Researcher: The binder covers a patch of helices and adjoining loops on the mitochondrial inner membrane protease ATP23 from Pentapetalae, possibly just one domain of it.

The target sequence is: MEDVRILITLLRNRKANRSPCGGVTAAECRRMMQKSLENPKVKIVMEKMKKRGCSIKSNKFFKPAICDGLSAGAGGCFTPGEGIYVCCNNIKTQDDVTQVMIHELIHAYDECRAKNLDWKNCYHQACAEIRAYTLGGQCHYLREYFRGYTNLRGHEQECVKRLTTLSARANPNCSEYMIKMAIDAIWETCYNDKSPFDNSSDTT

The starting minibinder, 74 residues long, is: MIKLSKEALKRLIKLFPLLKGIPVSEEDEKKLMAKIVIKMVKENDGDDDFSEDELVDFADRLVDRLIEEYDKNQ

Here is the predicted structure of the unmutated complex.
Amino acid sequence: MEDVRILITLLRNRKANRSPCGGVTAAECRRMMQKSLENPKVKIVMEKMKKRGCSIKSNKFFKPAICDGLSAGAGGCFTPGEGIYVCCNNIKTQDDVTQVMIHELIHAYDECRAKNLDWKNCYHQACAEIRAYTLGGQCHYLREYFRGYTNLRGHEQECVKRLTTLSARANPNCSEYMIKMAIDAIWETCYNDKSPFDNSSDTT
Amino acid sequence: MIKLSKEALKRLIKLFPLLKGIPVSEEDEKKLMAKIVIKMVKENDGDDDFSEDELVDFADRLVDRLIEEYDKNQ
């Protein structure tokens, strides 16, 4: 078996009137997701994908989910051919939903622009995760501070490397050694690639 | 003359297919591969006084050859 799926086992939606384990209900999550569609970064990614021929129908592409098992700690996932799941039980705020949606949209954008993105390939996955964590805002200083990481110097880079490593560990084709080698080789290239938010004439 | 050792070349040949297709621009992919070649040359000949331009030119030509070989086998 050589398929690498980003195998986040996603449960069907739970009853809409319950909030599981400190998250939000599926109905609340859907409202937050709808509001996130108005976010400028979300709009930019979706517009750039449309220009490349990868149009998204927002009412079908973004789905609320309850995430447990192998995906118990995940904020969301992108599944090629299916769309983006937001893990309602693992989010609390509007900003959480928006950051997850941007993160997973960067994966969709990378799938759209890359000819042969192979999610089983540790170098490909590490690059995609570095980009998604960097551009999605999960490693912003204030979020790291509230997580207990109070070292301000290099905190974003350390956070992105840490989270990329955690995500890559879910890939059965990736050993700890391979993950380290991949990140070391591709870091500068992938961390500094700000597409689709960059403009080469306007990147100062 | 700039050269790669047989050991470095074997590592490059194994690594190149893993890097091909990373989700960045084609230009940045080529720059990454060139940076790796330059690093391998410096590790192999650490005391040599090659200019940056000489190293870049060598790396760019080798990367172009590797891309051609990869494309022929697709």
């Amino acid at each position: 078996m050589e398929d690498v799926r980003i195998l986040i086992t996603l449960l069907r939606n739970r009853k809409a009137n319950r909030s599981p384990c400190g998250g939000v209900t599926a109905a609340e999550c859907r409202r937050m997701m709808q509001k996130s569609l108005e976010n400028p970064k979300v709009k930019i990614v979706m517009e750039k994908m449309k220009k490349r021929g990868c149009s998204i129908k927002s009412n079908k592409f973004f789905k609320p989910a309850i995430c447990d098992g192998l995906s118990a700690g995940a904020g969301g996932c992108f599944t090629p051919g299916e769309g983006i799941y937001v893990c309602c039980n693992n989010i609390k705020t509007q900003d959480d939903v928006t950051q997850v949606m941007i993160h997973e949209l960067i994966h969709a954008y990378d799938e759209c622009r890359a000819k042969n993105l192979d999610w089983k390939n540790c170098y490909h996955q590490a690059c995609a995760e570095i980009r998604a964590y960097t551009l999605g805002g999960q490693c912003h200083y204030l979020r790291e501070y509230f997580r207990g990481y109070t070292n301000l110097r290099g905190h974003e880079q350390e956070c992105v490397k840490r989270l990329t490593t955690l995500s890559a560990r879910a890939n059965p084709n990736c050993s700890e050694y391979m993950i380290k080698m991949a990140i070391d080789a591709i870091w500068e290239t992938c961390y500094n690639d700000k597409s689709p938010f960059d403009n080469s004439s306007d990147t100062t | 003359m700039i050269k790669l050792s047989k050991e470095a070349l074997k590592r490059l040949i194994k690594l190149f297919p893993l890097l091909k297709g990373i989700p960045v621009s084609e230009e940045d992919e080529k720059k990454l591969m060139a940076k790796i070649v330059i690093k391998m040359v410096k590790e192999n000949d650490g005391d040599d006084d090659f200019s940056e331009d000489e190293l870049v030119d060598f790396a760019d030509r080798l990367v172009d050859r590797l891309i051609e070989e990869y494309d022929k086998n697709q």

How do they meet?

Modeller: All structures and outcomes here come from computation, not observation. Leu15, Leu18 and Leu19 in the binder's first helix gather on target Tyr123. The following loop lays Ile22, Pro23 and Val24 across the target, and Leu32 in the second helix meets target Ile186. Each variant is compared with the best design so far, the template.

Researcher: What does Leu18→Gln do to the binder?

Modeller: It ranks far lower. Leu18 rests against target Tyr123, and its backbone hydrogen-bonds to target Asn121. With glutamine, no reliable bound arrangement emerges. A polar amide is probably a poor substitute for leucine against an aromatic ring.

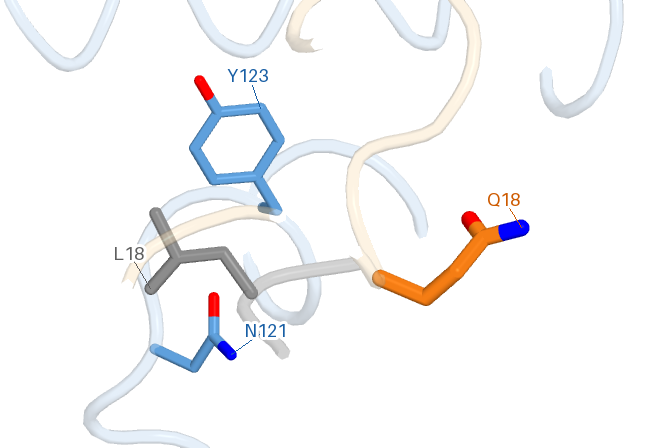
Leu18→Gln overlaid on the template's pose near target Asn121 and Tyr123, with the old side chain gray, the new one orange and target residues blue. Dashes in these pictures mark polar contacts in a single prediction; the text follows the consensus of the predictions, so the two can differ.

Researcher: And Ile22→Val, in the loop?

Modeller: Predicted binding is greatly reduced. Ile22 nestles among target Tyr123, His124 and Cys127, whereas the valine variant cannot be placed with confidence. Valine is one carbon shorter, so it may leave that space underfilled.

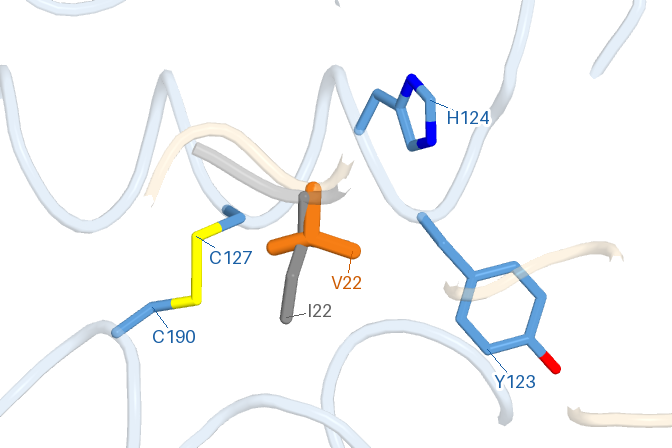
Ile22→Val beside target Tyr123, His124, Cys127 and Cys190.

Researcher: How does Leu32→Ile fare?

Modeller: It is far inferior by the score. Leu32 leans on target Ile186, and the mutation leaves the binder's position uncertain. Both side chains are hydrophobic and equal in size, which suggests that shape matters, as isoleucine branches closer to the backbone.

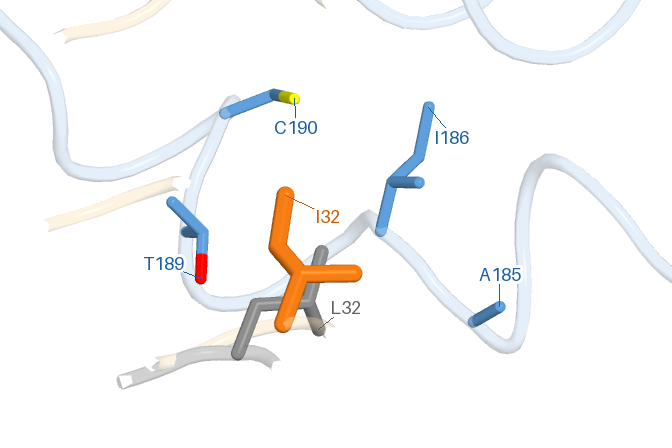
Leu32→Ile beside target Ala185, Ile186, Thr189 and Cys190.

Researcher: What about Leu15→Tyr, Pro17→Arg and Leu32→Tyr together?

Modeller: The modelled interface deteriorates sharply. In the template, Leu15 contacts target Tyr123, Pro17 only grazes Asn121, and Leu32 contacts Ile186. The variant has no dependable pose. Bulky tyrosines might crowd sites that suit leucine, but no single mutation can be blamed.

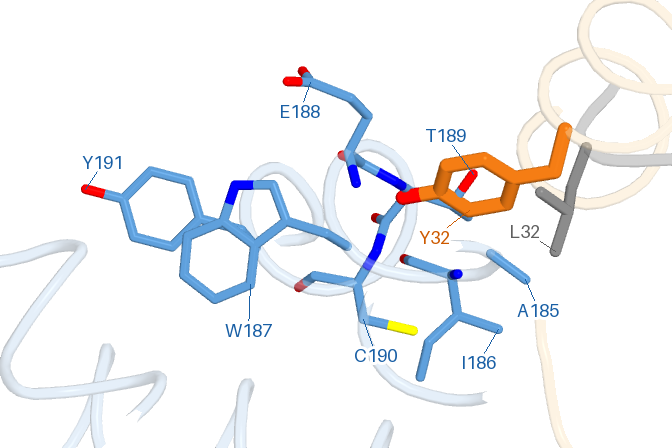
Leu32→Tyr overlaid on the template's pose near the target stretch from Ala185 to Tyr191.

Researcher: What happens with Asp28→Asn, in the second helix?

Modeller: This is predicted to be beneficial, and the variant becomes the template. Asp28 puts a negative charge close to target Asp193, whereas neutral Asn28 hydrogen-bonds to it. The binder's loop also gains backbone hydrogen bonds, from Pro23 to target Arg131 and from Ser25 to Asp193. Removing the repulsion plausibly lets the loop settle.

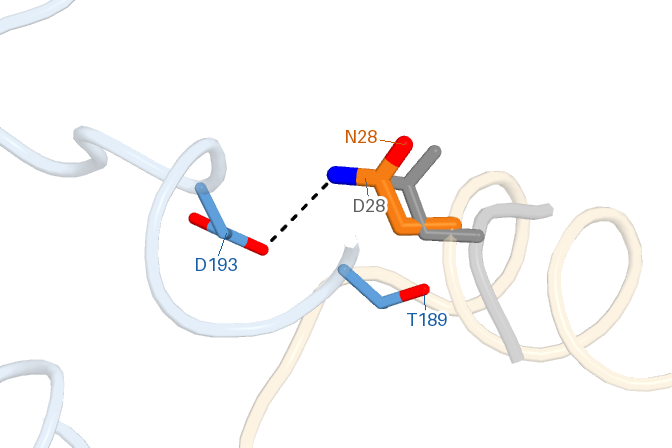
Asp28→Asn beside target Thr189 and Asp193.

Researcher: With Asn28 in place, how does Leu18→Gln do?

Modeller: It ranks far below the new template. Here Leu18 lies against target Tyr123, with backbone hydrogen bonds to Asn121 and His124. Glutamine again yields no trustworthy pose, so the gain near Asp193 does not appear to compensate.

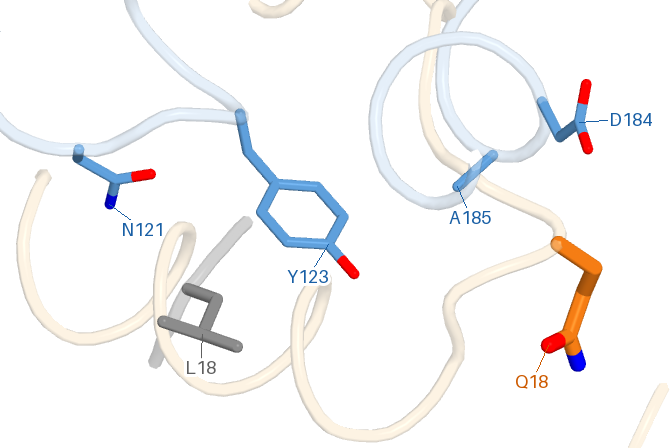
Leu18→Gln overlaid on the template's pose near target Asn121, Tyr123, Asp184 and Ala185.

Researcher: And Glu26→Asp, in the second helix?

Modeller: The prediction is strongly deleterious. Glu26 has no consistent contact with the target, yet the variant's placement becomes uncertain. The contacts don't explain this, though aspartate is generally less favorable within a helix.

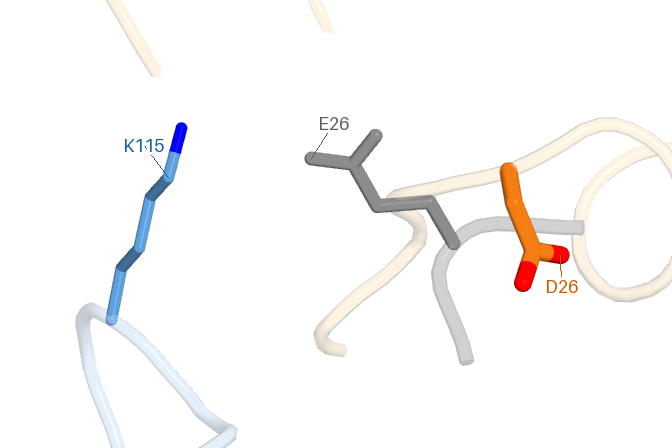
Glu26→Asp overlaid on the template's pose near target Lys115.

Researcher: What does Leu18→Ser give?

Modeller: A much lower rank. Leucine's contact with target Tyr123 and its backbone bonds give way to an unresolved pose. Serine is small and polar, and presumably covers too little of the ring.

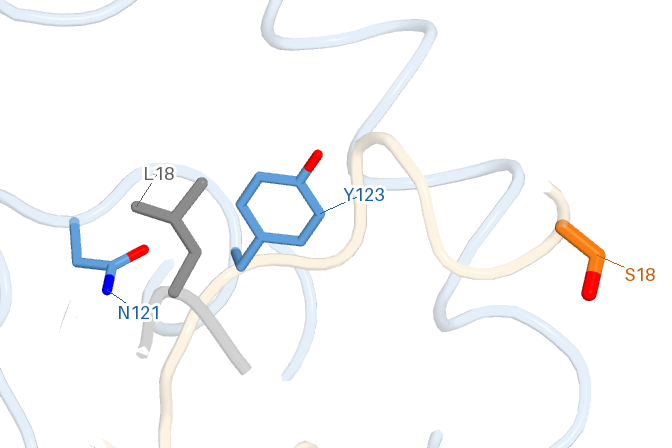
Leu18→Ser overlaid on the template's pose near target Asn121 and Tyr123.

Researcher: And Leu18→Trp?

Modeller: Predicted binding drops steeply. Tryptophan still contacts target Tyr123, reaches Ile186 too, and keeps the backbone bond to His124, but the bond to Asn121 disappears. Taken with glutamine and serine, this suggests that the site favors a hydrophobic group of leucine's size and shape.

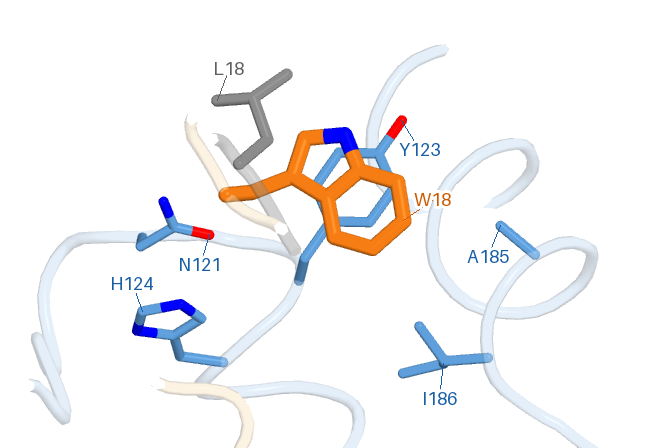
Leu18→Trp beside target Asn121, Tyr123, His124, Ala185 and Ile186.

Researcher: How about Leu9→Lys, Leu19→Ile and Asp53→Glu together?

Modeller: The modelled interface improves, and all three pass into the template. Position 9 in the first helix and position 53 in the third have no lasting target contact before or after. Ile19 sits on target Tyr123, as leucine did. Elsewhere, Leu32 regains steady contact with target Ile186, while target His124 loses its backbone bond with Leu18 and its packing with Pro23. Isoleucine may fit the ring better, but the credit belongs to the set.

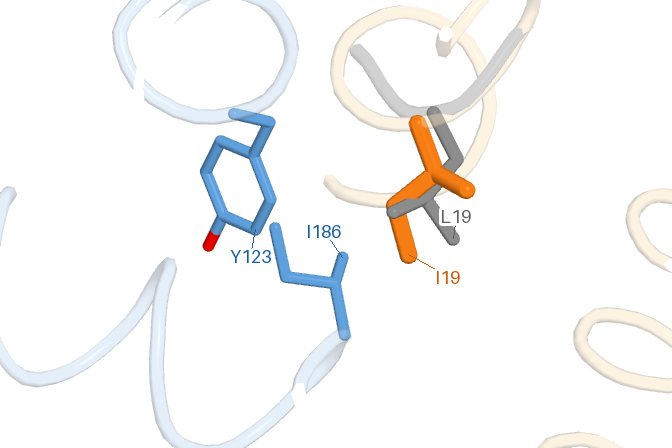
Leu19→Ile beside target Tyr123 and Ile186.

Researcher: What comes of Lys14→Glu, Leu18→Gln and Gln74→Asn?

Modeller: That variant is far inferior by the score. Position 14 in the first helix and position 74 at the chain's end make no stable target contact with either residue. Gln18 retains the contacts with target Tyr123 and Asn121 and adds a backbone bond to His124. Polarity beside the ring is a likely cost, although the mutations are not separated here.

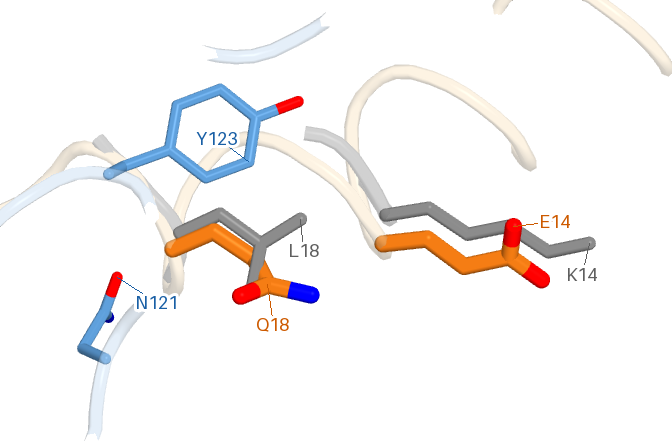
Leu18→Gln and Lys14→Glu, with target Asn121 and Tyr123.

Researcher: And Asp49→Ala, Asp60→Asn and Arg65→Glu?

Modeller: Predicted binding is essentially unchanged, so the template stays. Position 49 is in a loop and the others are in the third helix. None engages the target steadily before or after, which fits a neutral result. Pro23 recovers its contact with target His124, without evident benefit.

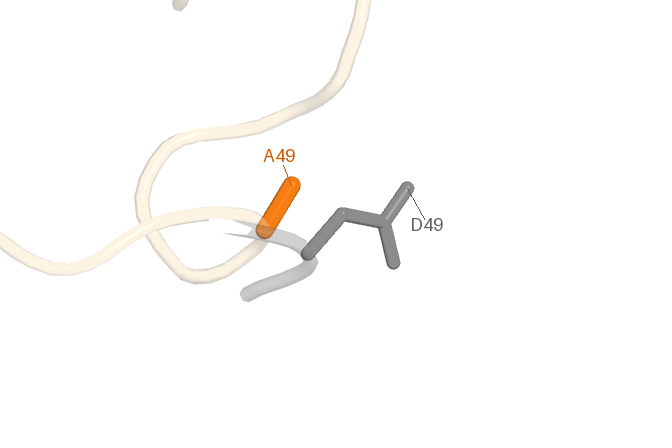
Asp49→Ala, with no target residue close enough to be drawn.

Researcher: What about Leu18→Gln alone on this template?

Modeller: It ranks lower, though by less than the earlier glutamine variants. Gln18 keeps leucine's contact with target Tyr123 and backbone bond to Asn121, and gains a backbone bond to His124. An extra hydrogen bond therefore need not mean a better design, and the amide probably gives up more in hydrophobic packing than that bond returns.

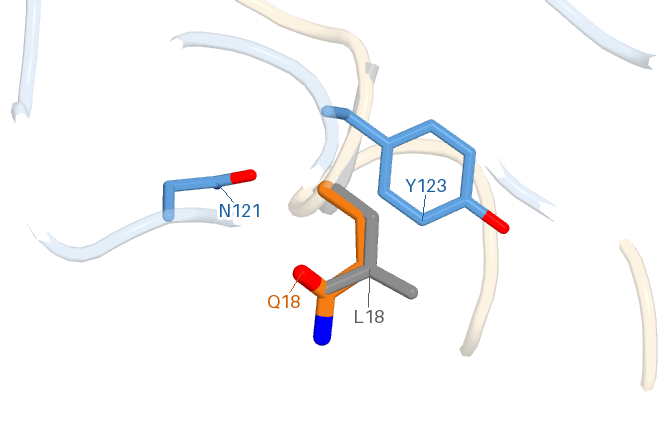
Leu18→Gln beside target Asn121 and Tyr123.

Researcher: And Lys6→Glu with Leu18→Gln and Gln74→Asn?

Modeller: Together they are predicted to be strongly deleterious. Position 6, in the first helix, and position 74 form no persistent target contacts either way. Gln18 has the same partners as leucine, target Tyr123 and Asn121, without the added His124 bond. The drop exceeds that for glutamine alone, but the contacts don't reveal which accompanying mutation contributes.

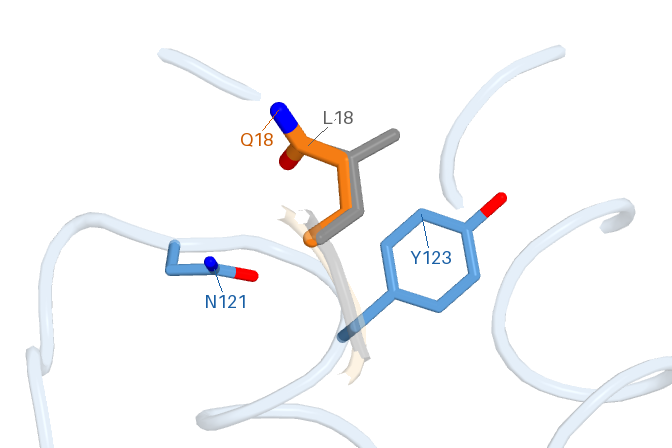
Leu18→Gln beside target Asn121 and Tyr123.

Researcher: What does Ile19→Ala do?

Modeller: The modelled interface deteriorates greatly. Ile19 presses against target Tyr123, while alanine only brushes it. Pro23 picks up contact with target His124, but this apparently cannot replace the lost cover. Since leucine and isoleucine both reach the ring, the position seems to need aliphatic bulk.

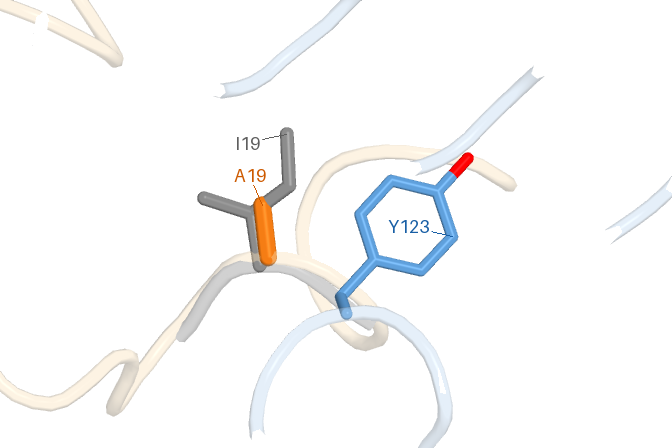
Ile19→Ala beside target Tyr123.

Researcher: Which design comes out best overall?

Modeller: The one carrying Leu9→Lys, Leu19→Ile, Asp28→Asn and Asp53→Glu. It ranks far above the start, and its interface is predicted with confidence.

Its sequence is: MIKLSKEAKKRLIKLFPLIKGIPVSEENEKKLMAKIVIKMVKENDGDDDFSEEELVDFADRLVDRLIEEYDKNQ

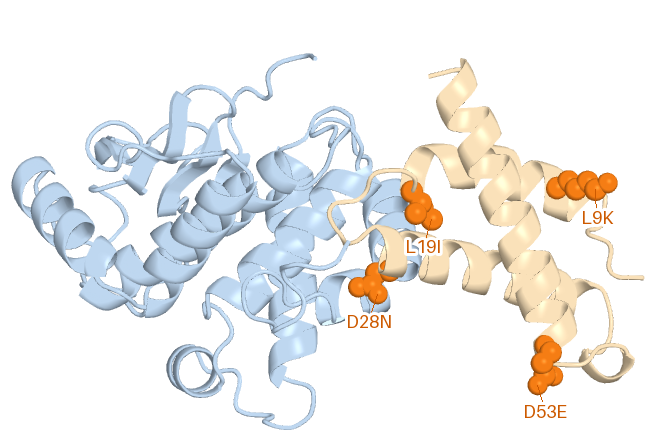
The whole final complex, with the target pale blue, the binder pale orange and side chains that differ from the start as orange spheres.

Researcher: So what does this target want from a binder?

Modeller: The predictions favor aliphatic side chains around target Tyr123, supplied by binder Leu15, Leu18, Ile19 and Ile22, with Ile22 also reaching His124 and Cys127. Binder Leu32 covers target Ile186 and Thr189. In the binder's loop, Pro23 fits against target Asp110, Leu117, Cys127 and Ala128, and Val24 against Thr189, Cys190 and Asp193, although neither is varied here.

Backbone hydrogen bonds hold this arrangement, linking binder Leu18 to target Asn121, Lys20 to His124, Pro23 to Arg113 and Arg131, and Ser25 to Asp193. At binder position 28, neutral asparagine is favored over an acid facing Asp193, even though its own hydrogen bond is not a steady feature of the final model.

The predictions argue against polar or oversized side chains at binder position 18, smaller ones at 19 and 22, and isoleucine or possibly tyrosine at 32. Some positions away from the interface tolerate change, but Glu26→Asp shows that lacking a contact does not guarantee it.